Mutations in a minibinder designed against a bacterial mRNA interferase

Target, a bacterial mRNA interferase: MVVKYTPKQKDIVYVDFNPTKGHEQKGYRPAVVISTDTFNKFTKMVIVCPITSNTKEFPTHYLLKETKQVTGSVLCEHIRSIDYEDRKVKFVEKMTDNDFSYVMSLLEACLSE

Starting binder, 86 residues: DEESLEKAKRILRKKFGDEDPEVEERFIRALQNMEKKAEEGDPDEFRKALKKFQALVDEAAEKNPSARVAFLLALYTFILALAKRS

Here is the predicted structure of the unmutated complex.
Amino acid sequence: MVVKYTPKQKDIVYVDFNPTKGHEQKGYRPAVVISTDTFNKFTKMVIVCPITSNTKEFPTHYLLKETKQVTGSVLCEHIRSIDYEDRKVKFVEKMTDNDFSYVMSLLEACLSE
Amino acid sequence: DEESLEKAKRILRKKFGDEDPEVEERFIRALQNMEKKAEEGDPDEFRKALKKFQALVDEAAEKNPSARVAFLLALYTFILALAKRS
Repeated sequence: MVVKYTPKQKDIVYVDFNPTKGHEQKGYRPAVVISTDTFNKFTKMVIVCPITSNTKEFPTHYLLKETKQVTGSVLCEHIRSIDYEDRKVKFVEKMTDNDFSYVMSLLEACLSE
Repeated sequence: DEESLEKAKRILRKKFGDEDPEVEERFIRALQNMEKKAEEGDPDEFRKALKKFQALVDEAAEKNPSARVAFLLALYTFILALAKRS
């Protein structure tokens, strides 16, 4: 009866980061889906960046500007791959193209020089 | 697919260069194994290979947290090329 949510690019979701290594006190947290729908379906995984309410300035953190429900900063350097079939993942809202383009720019900057 | 593998190699080499050639080589072999399993058409074996790559990423990131970005973007690039072929 439960409809399984399949994450899509630019979705902001809650996901459990801790089932094997994290602690429950840090577990269920918001994140943005970076990977395309093609990747997600092909691999049954998602690549995500966590979002923290700690908005202290840092070069690889992007402060969200246009979200309606989630506030905070995207931690681009904490990018992770997650097997979404083995975890509870809940949709919250879709990130705007404007916020997302800045997140992608920071990720690309991590690869350059 | 040589083009996909070469692009993934470039990402890994830019991040690790000459300092960790054994790490780079292990990741390249893992990508090649993933490609082989995808071509064989067994989704369970492909997912096993993918999880092994993920474990290697986690191991490398413990020593060098910035390595996670490079390896995941290399994986991302490689997988998109594989999906395009099917």

The target site includes a helical stretch bearing Thr38, Phe39, Phe42 and Thr43, and another bearing Leu107, Glu108, Cys110 and Leu111. Strands contribute Met45, Ile47, Arg80, Ser81 and Asp83, and loops add Ser35, Thr36 and Ile79. The binder lays its fourth helix across this surface, with further contacts from its first and third helices.

All structures and binding outcomes described here are computational predictions, and none has been measured. Each trial is compared with the baseline, the best design up to that point.

Trial 1 combines Ile28 to Val with Arg68 to Ala and is computed to be unfavorable. Binder Ile28, in the second helix, has no regular contact with the target. Arg68, in the fourth, lies against target Ile79 and Arg80, despite sharing the latter's charge. The mutant cannot be placed reliably on the target, so lost packing at position 68 is only a possible cause.

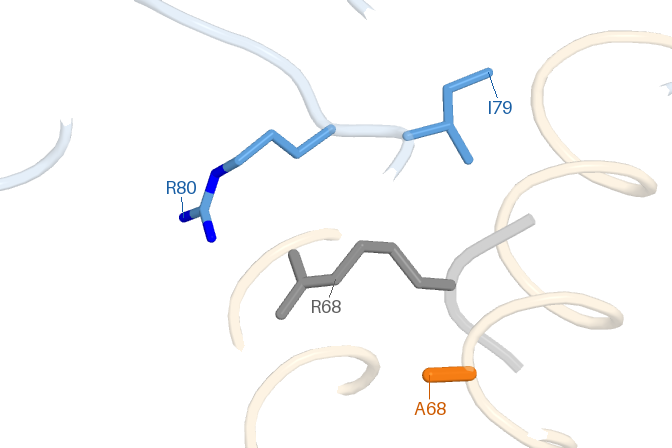
Arg68 to Ala near target Ile79 and Arg80, with the old side chain in gray, the new in orange and target residues in blue. Throughout, dashed lines are the polar contacts of just the one model drawn; the discussion ignores those that don't recur across predictions.

Trial 2, Leu80 to Val in the fourth helix, is computed to be neutral. The leucine rests on target Thr38 and Phe39, whereas the shorter valine only grazes target Thr36. The leucine's packing therefore seems to contribute little.

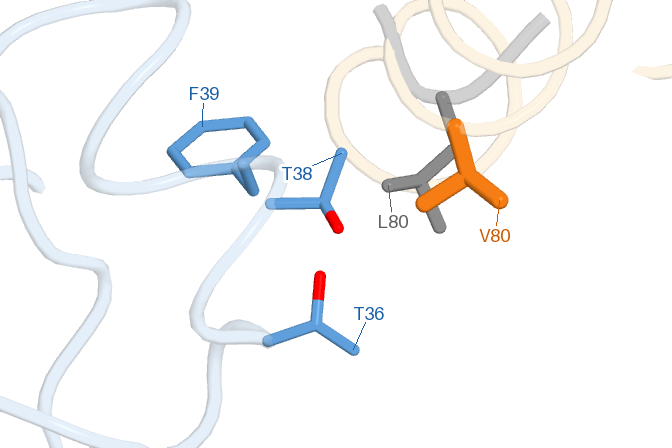
Leu80 to Val, with target Thr36, Thr38 and Phe39.

Trial 3, Leu80 to Asp, is predicted to stabilize the complex greatly. The aspartate gives up the same packing but hydrogen-bonds to target Thr36, suggesting that a polar partner for this threonine is worth more than hydrophobic bulk. Elsewhere, binder Lys14 gains a salt bridge to target Glu108, and binder Ile79 loses touch with target Thr43. Asp80 enters the baseline.

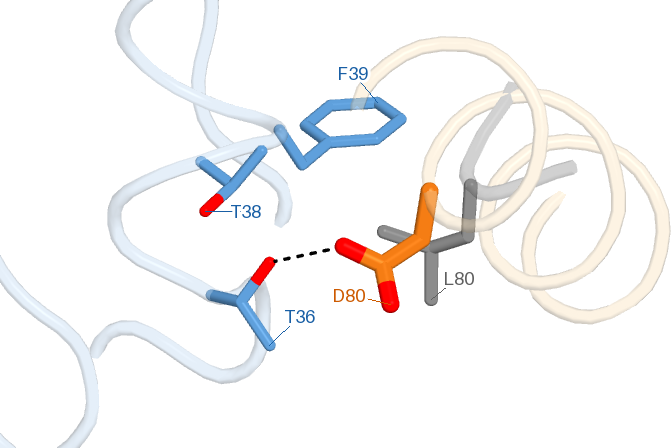
Leu80 to Asp, with target Thr36, Thr38 and Phe39.

In trial 4, Tyr76 to Asn, the predicted effect is positive. Both residues reach from the fourth helix to target Ser35 and Phe39 and hydrogen-bond to the backbone of target Thr36. The asparagine forfeits a hydrogen bond to target Gln9 and packing on target Thr36 and Ile47, but binder Leu72 now meets target Ile47 and Ser81. The smaller side chain may let the helix settle closer. Asn76 is carried forward.

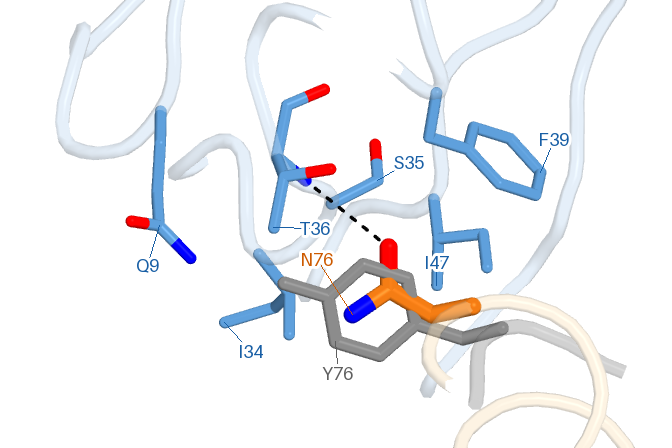
Tyr76 to Asn, with target Gln9, Ser35, Thr36, Phe39 and Ile47.

Trial 5, Leu50 to Met in the third helix, leaves predicted stability about the same. Either side chain covers target Thr43 and Met45, as befits hydrophobic residues of similar size. Leu50 stays.

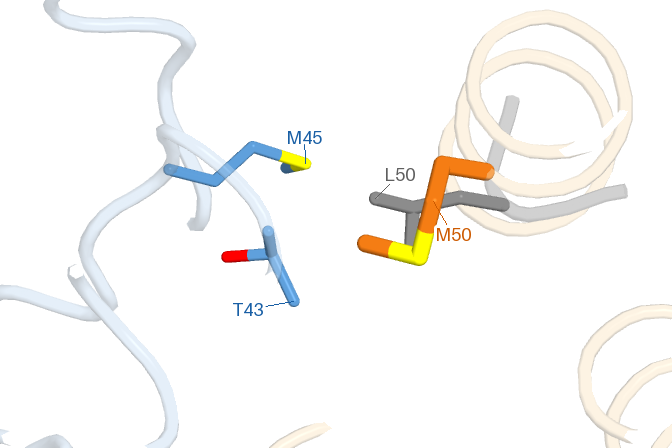
Leu50 to Met, with target Thr43 and Met45.

Trial 6 pairs Lys15 to Phe with Val69 to Thr and is predicted to destabilize the complex. In the first helix, Phe15 still touches target Leu111 but lacks the lysine's hydrogen bonds to the backbone of target Cys110 and Leu111. In the fourth, Val69 contacts target Ile79, Leu107 and Cys110, while Thr69 retains only Leu107. Binder Lys14 also loses its salt bridge. Either mutation could be responsible, and neither is kept.

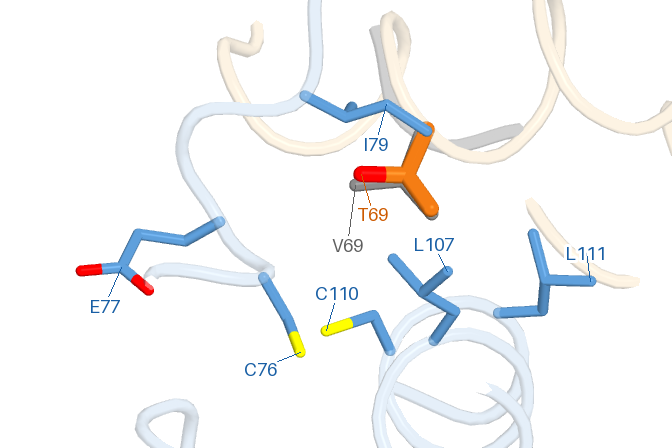
Val69 to Thr, with target Ile79, Leu107, Cys110 and Leu111.

Trial 7, Leu73 to Glu, is computed to be strongly unfavorable. The leucine, in the fourth helix, sits against target Leu107 and Leu111, and the glutamate keeps only Leu111. Binder Ile11, Ala38 and Leu72 also lose contacts, although Val69 gains one. Placing a charge against this hydrophobic patch is probably costly.

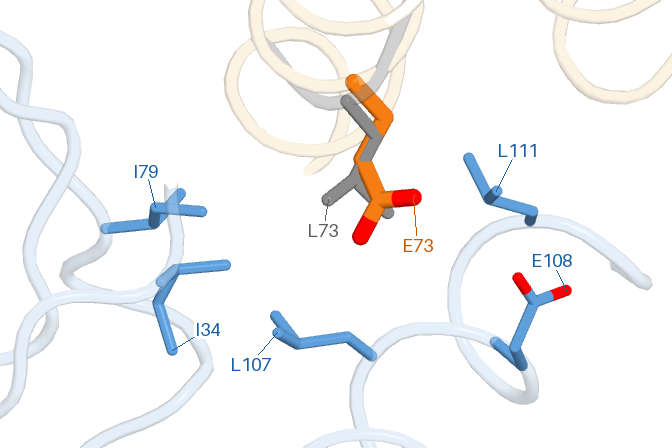
Leu73 to Glu, with target Leu107, Glu108 and Leu111.

For trial 8, Ser4 to Pro with Val69 to Thr, the predicted effect is positive. Position 4, early in the first helix, has no lasting target contact in either form. Thr69 only brushes target Cys76, Ile79, Leu107 and Cys110. Binder Lys14 loses its salt bridge, Lys15 its hydrogen bond to target Cys110, and Ala38 its contact with target Phe42, so the contacts do not explain the gain. Both mutations join the baseline. Because Thr69 appears here and in trial 6, the earlier loss may owe more to Phe15.

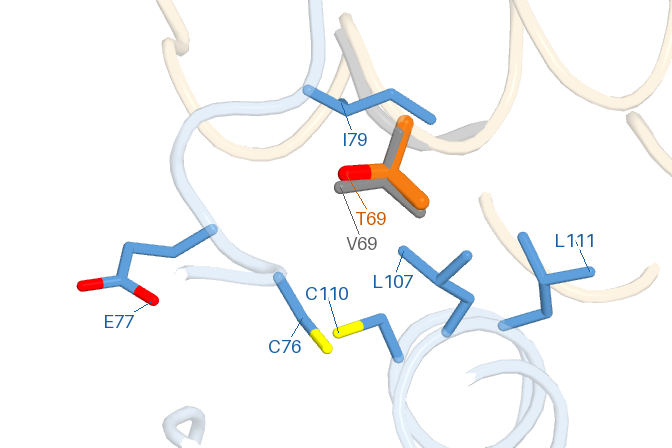
Val69 to Thr, with target Cys76, Ile79, Leu107 and Cys110.

Trial 9 introduces Phe53 to Tyr and Gln54 to Leu in the third helix and is computed to be favorable. Neither ring at position 53 engages the target steadily. Leu54, like the glutamine, lies on target Met45, and its nonpolar side chain may suit methionine better. Binder Lys15 also regains its hydrogen bond to the backbone of target Cys110. Both mutations are retained, though their separate contributions are unknown.

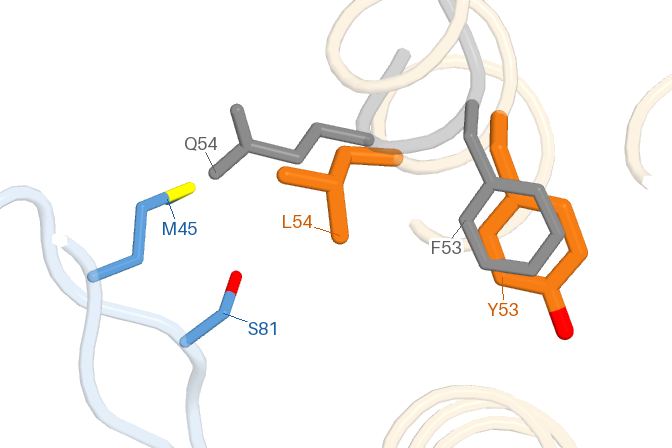
Gln54 to Leu and Phe53 to Tyr, with target Met45 and Ser81.

Trial 10, Ile11 to Leu with Ile79 to Gln, is predicted to destabilize the complex severely. Position 11, in the first helix, touches target Leu111 either way. Binder Ile79, in the fourth, spans target Phe39, Phe42 and Thr43, but glutamine reaches only Phe39. Binder Thr69, Asn76 and Ala83 lose packing too. A polar amide on this aromatic surface is the likelier cause, although it is not tested alone.

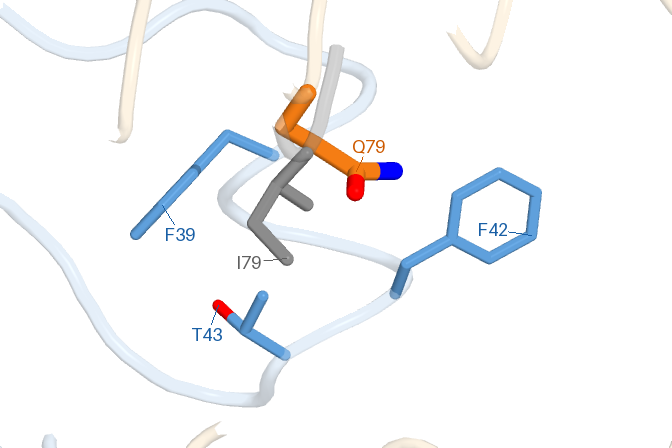
Ile79 to Gln, with target Phe39, Phe42 and Thr43.

Trial 11, Arg47 to Asp in the third helix, has no appreciable predicted effect. The arginine hydrogen-bonds to the backbone of target Thr43 and pairs with target Asp83. The aspartate does neither, and binder Lys51 also loses its salt bridge to Asp83. These interactions appear dispensable, perhaps because water competes for them. The baseline is unchanged.

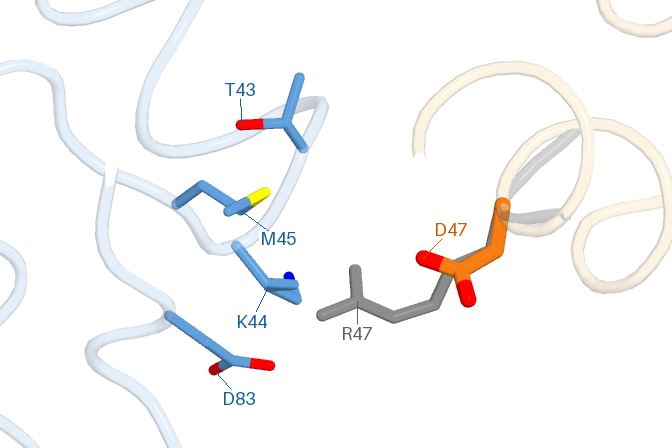
Arg47 to Asp, with target Thr43, Lys44, Met45 and Asp83.

The predicted effect of trial 12, Thr69 to Ser with Leu75 to Gly, is negative. Thr69 rests on target Cys110 and Leu75 on target Phe39, and their smaller replacements make only glancing contacts. Thinner packing could account for the result, as could the tendency of glycine to weaken the fourth helix.

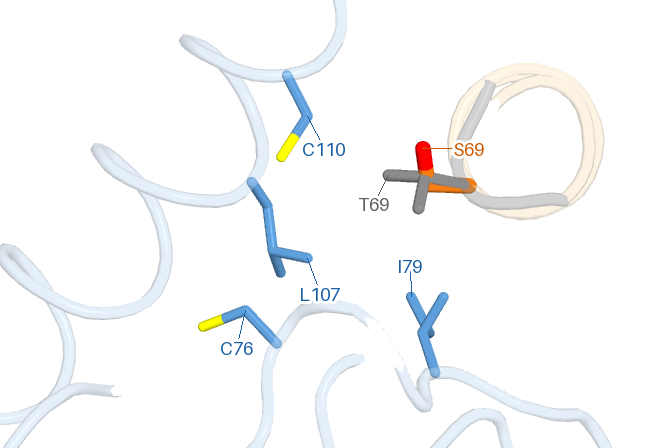
Thr69 to Ser, with target Cys76, Ile79, Leu107 and Cys110.

Trial 13 makes Asn64 to Glu in a loop and Phe71 to Ser in the fourth helix, and is computed to be neutral. Neither position has a persistent target contact before or after, which fits the outcome. Binder Thr69 picks up target Leu107, while Lys15 drops its hydrogen bond to target Cys110. The pair is not adopted.

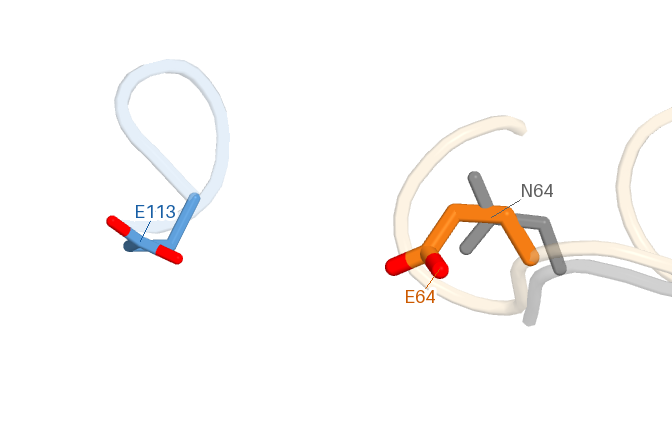
Asn64 to Glu, with target Glu113.

With Lys51 to Leu and Leu75 to Phe, trial 14 leaves the predicted stability essentially unchanged. Leu51 cannot form the salt bridge to target Asp83, which also seemed dispensable in trial 11. Phe75 meets target Phe39 as the leucine does, and binder Thr69 again reaches target Leu107. The ring offers no evident advantage, and the baseline stands.

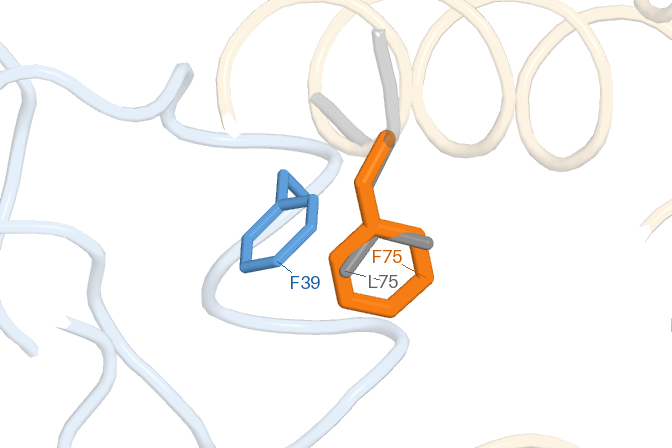
Leu75 to Phe, with target Phe39.

Trial 15, Leu73 to Met with Ile79 to Arg, is computed to be highly unfavorable. The original residues cover target Leu107 and Leu111, and target Phe39, Phe42 and Thr43, respectively. No trustworthy bound arrangement emerges for the mutant. A charge against the phenylalanines is a plausible cause, but the methionine may contribute.

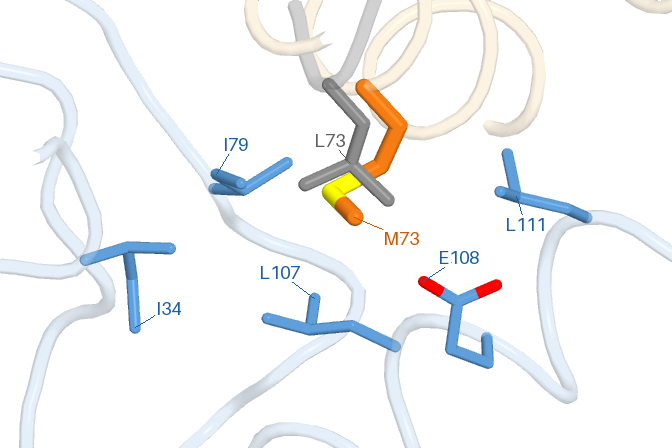
Leu73 to Met, with target Leu107, Glu108 and Leu111.

Trial 16, Leu73 to Lys, has a large negative predicted effect. The lysine forms a salt bridge with target Glu108 and still touches target Leu111, but leaves target Leu107. Binder Ile11 loses target Leu111, and binder Lys84 loses target Thr38. Since glutamate also fares poorly here, the patch seems to need hydrophobic cover that a salt bridge cannot replace.

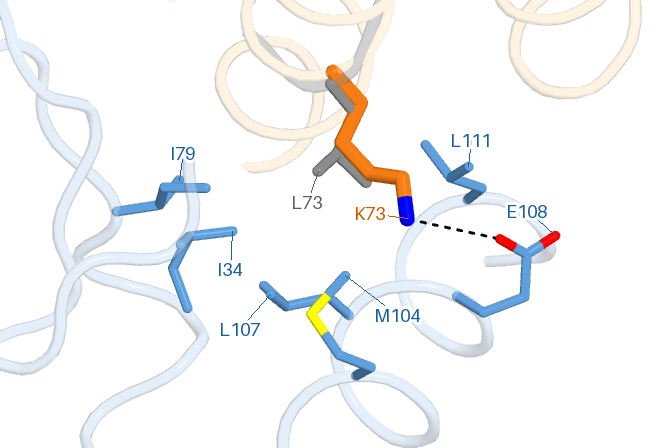
Leu73 to Lys, with target Leu107, Glu108 and Leu111.

Trial 17, Phe46 to Val with Asp80 to Tyr, is predicted to destabilize the complex. Val46, in the third helix, still contacts target Phe42, though with a smaller side chain. Tyr80 lies against target Thr36 and Thr38 without the aspartate's hydrogen bond. Binder Lys15 loses its bond to target Cys110, and Lys84 its contact with target Thr38. The result agrees with trial 3, but Val46 may share the cost.

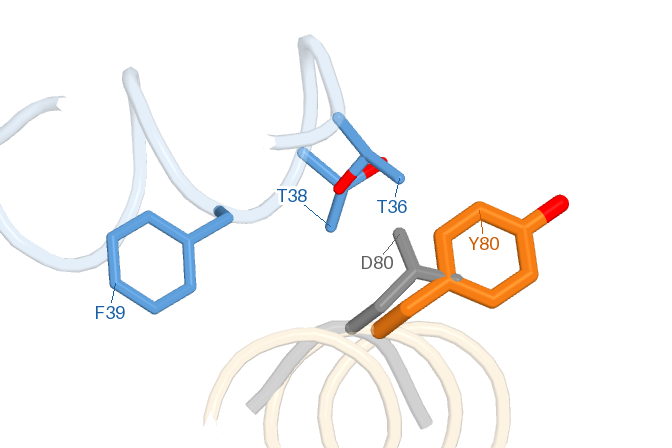
Asp80 to Tyr, with target Thr36, Thr38 and Phe39.

The best design is the baseline from trial 9, which carries Pro4, Tyr53, Leu54, Thr69, Asn76 and Asp80. Its interface is modelled with confidence, and it is predicted to form a far more stable complex than the starting binder.

Final binder: DEEPLEKAKRILRKKFGDEDPEVEERFIRALQNMEKKAEEGDPDEFRKALKKYLALVDEAAEKNPSARTAFLLALNTFIDALAKRS

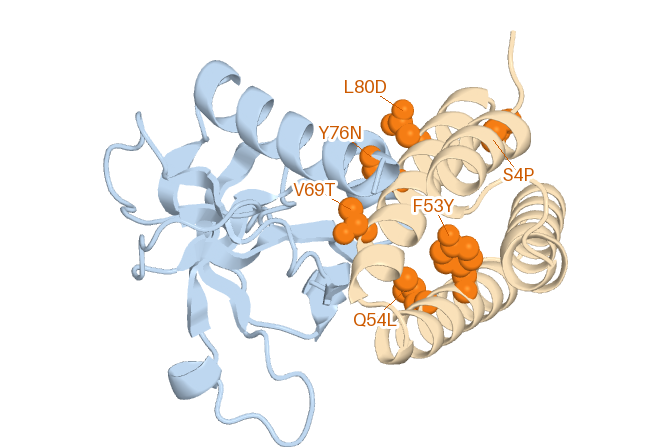
The final complex, with the target in pale blue, the binder in pale orange and side chains that differ from the start as orange spheres.

The predictions favor a binder whose fourth helix matches both the hydrophobic and the polar parts of this site. Binder Leu73 should cover target Leu107 and Leu111, where a charge of either sign is heavily penalized. A hydrophobic residue such as isoleucine appears necessary at binder position 79, against target Phe39, Phe42 and Thr43, although the glutamine and arginine results come from paired mutations. Near target Thr36, compact polar side chains are preferred, with binder Asn76 bonding to the backbone and Asp80 adding a further hydrogen bond.

Around this core, the predictions accept leucine or methionine at binder position 50 and leucine at 54 over target Met45, and leucine or phenylalanine at 75 over target Phe39. More tentatively, they discourage trimming the side chains at binder positions 46, 68, 69 and 75 or replacing Lys15. Salt bridges to target Asp83 appear to add little, and one to target Glu108 is not worth the loss of hydrophobic packing.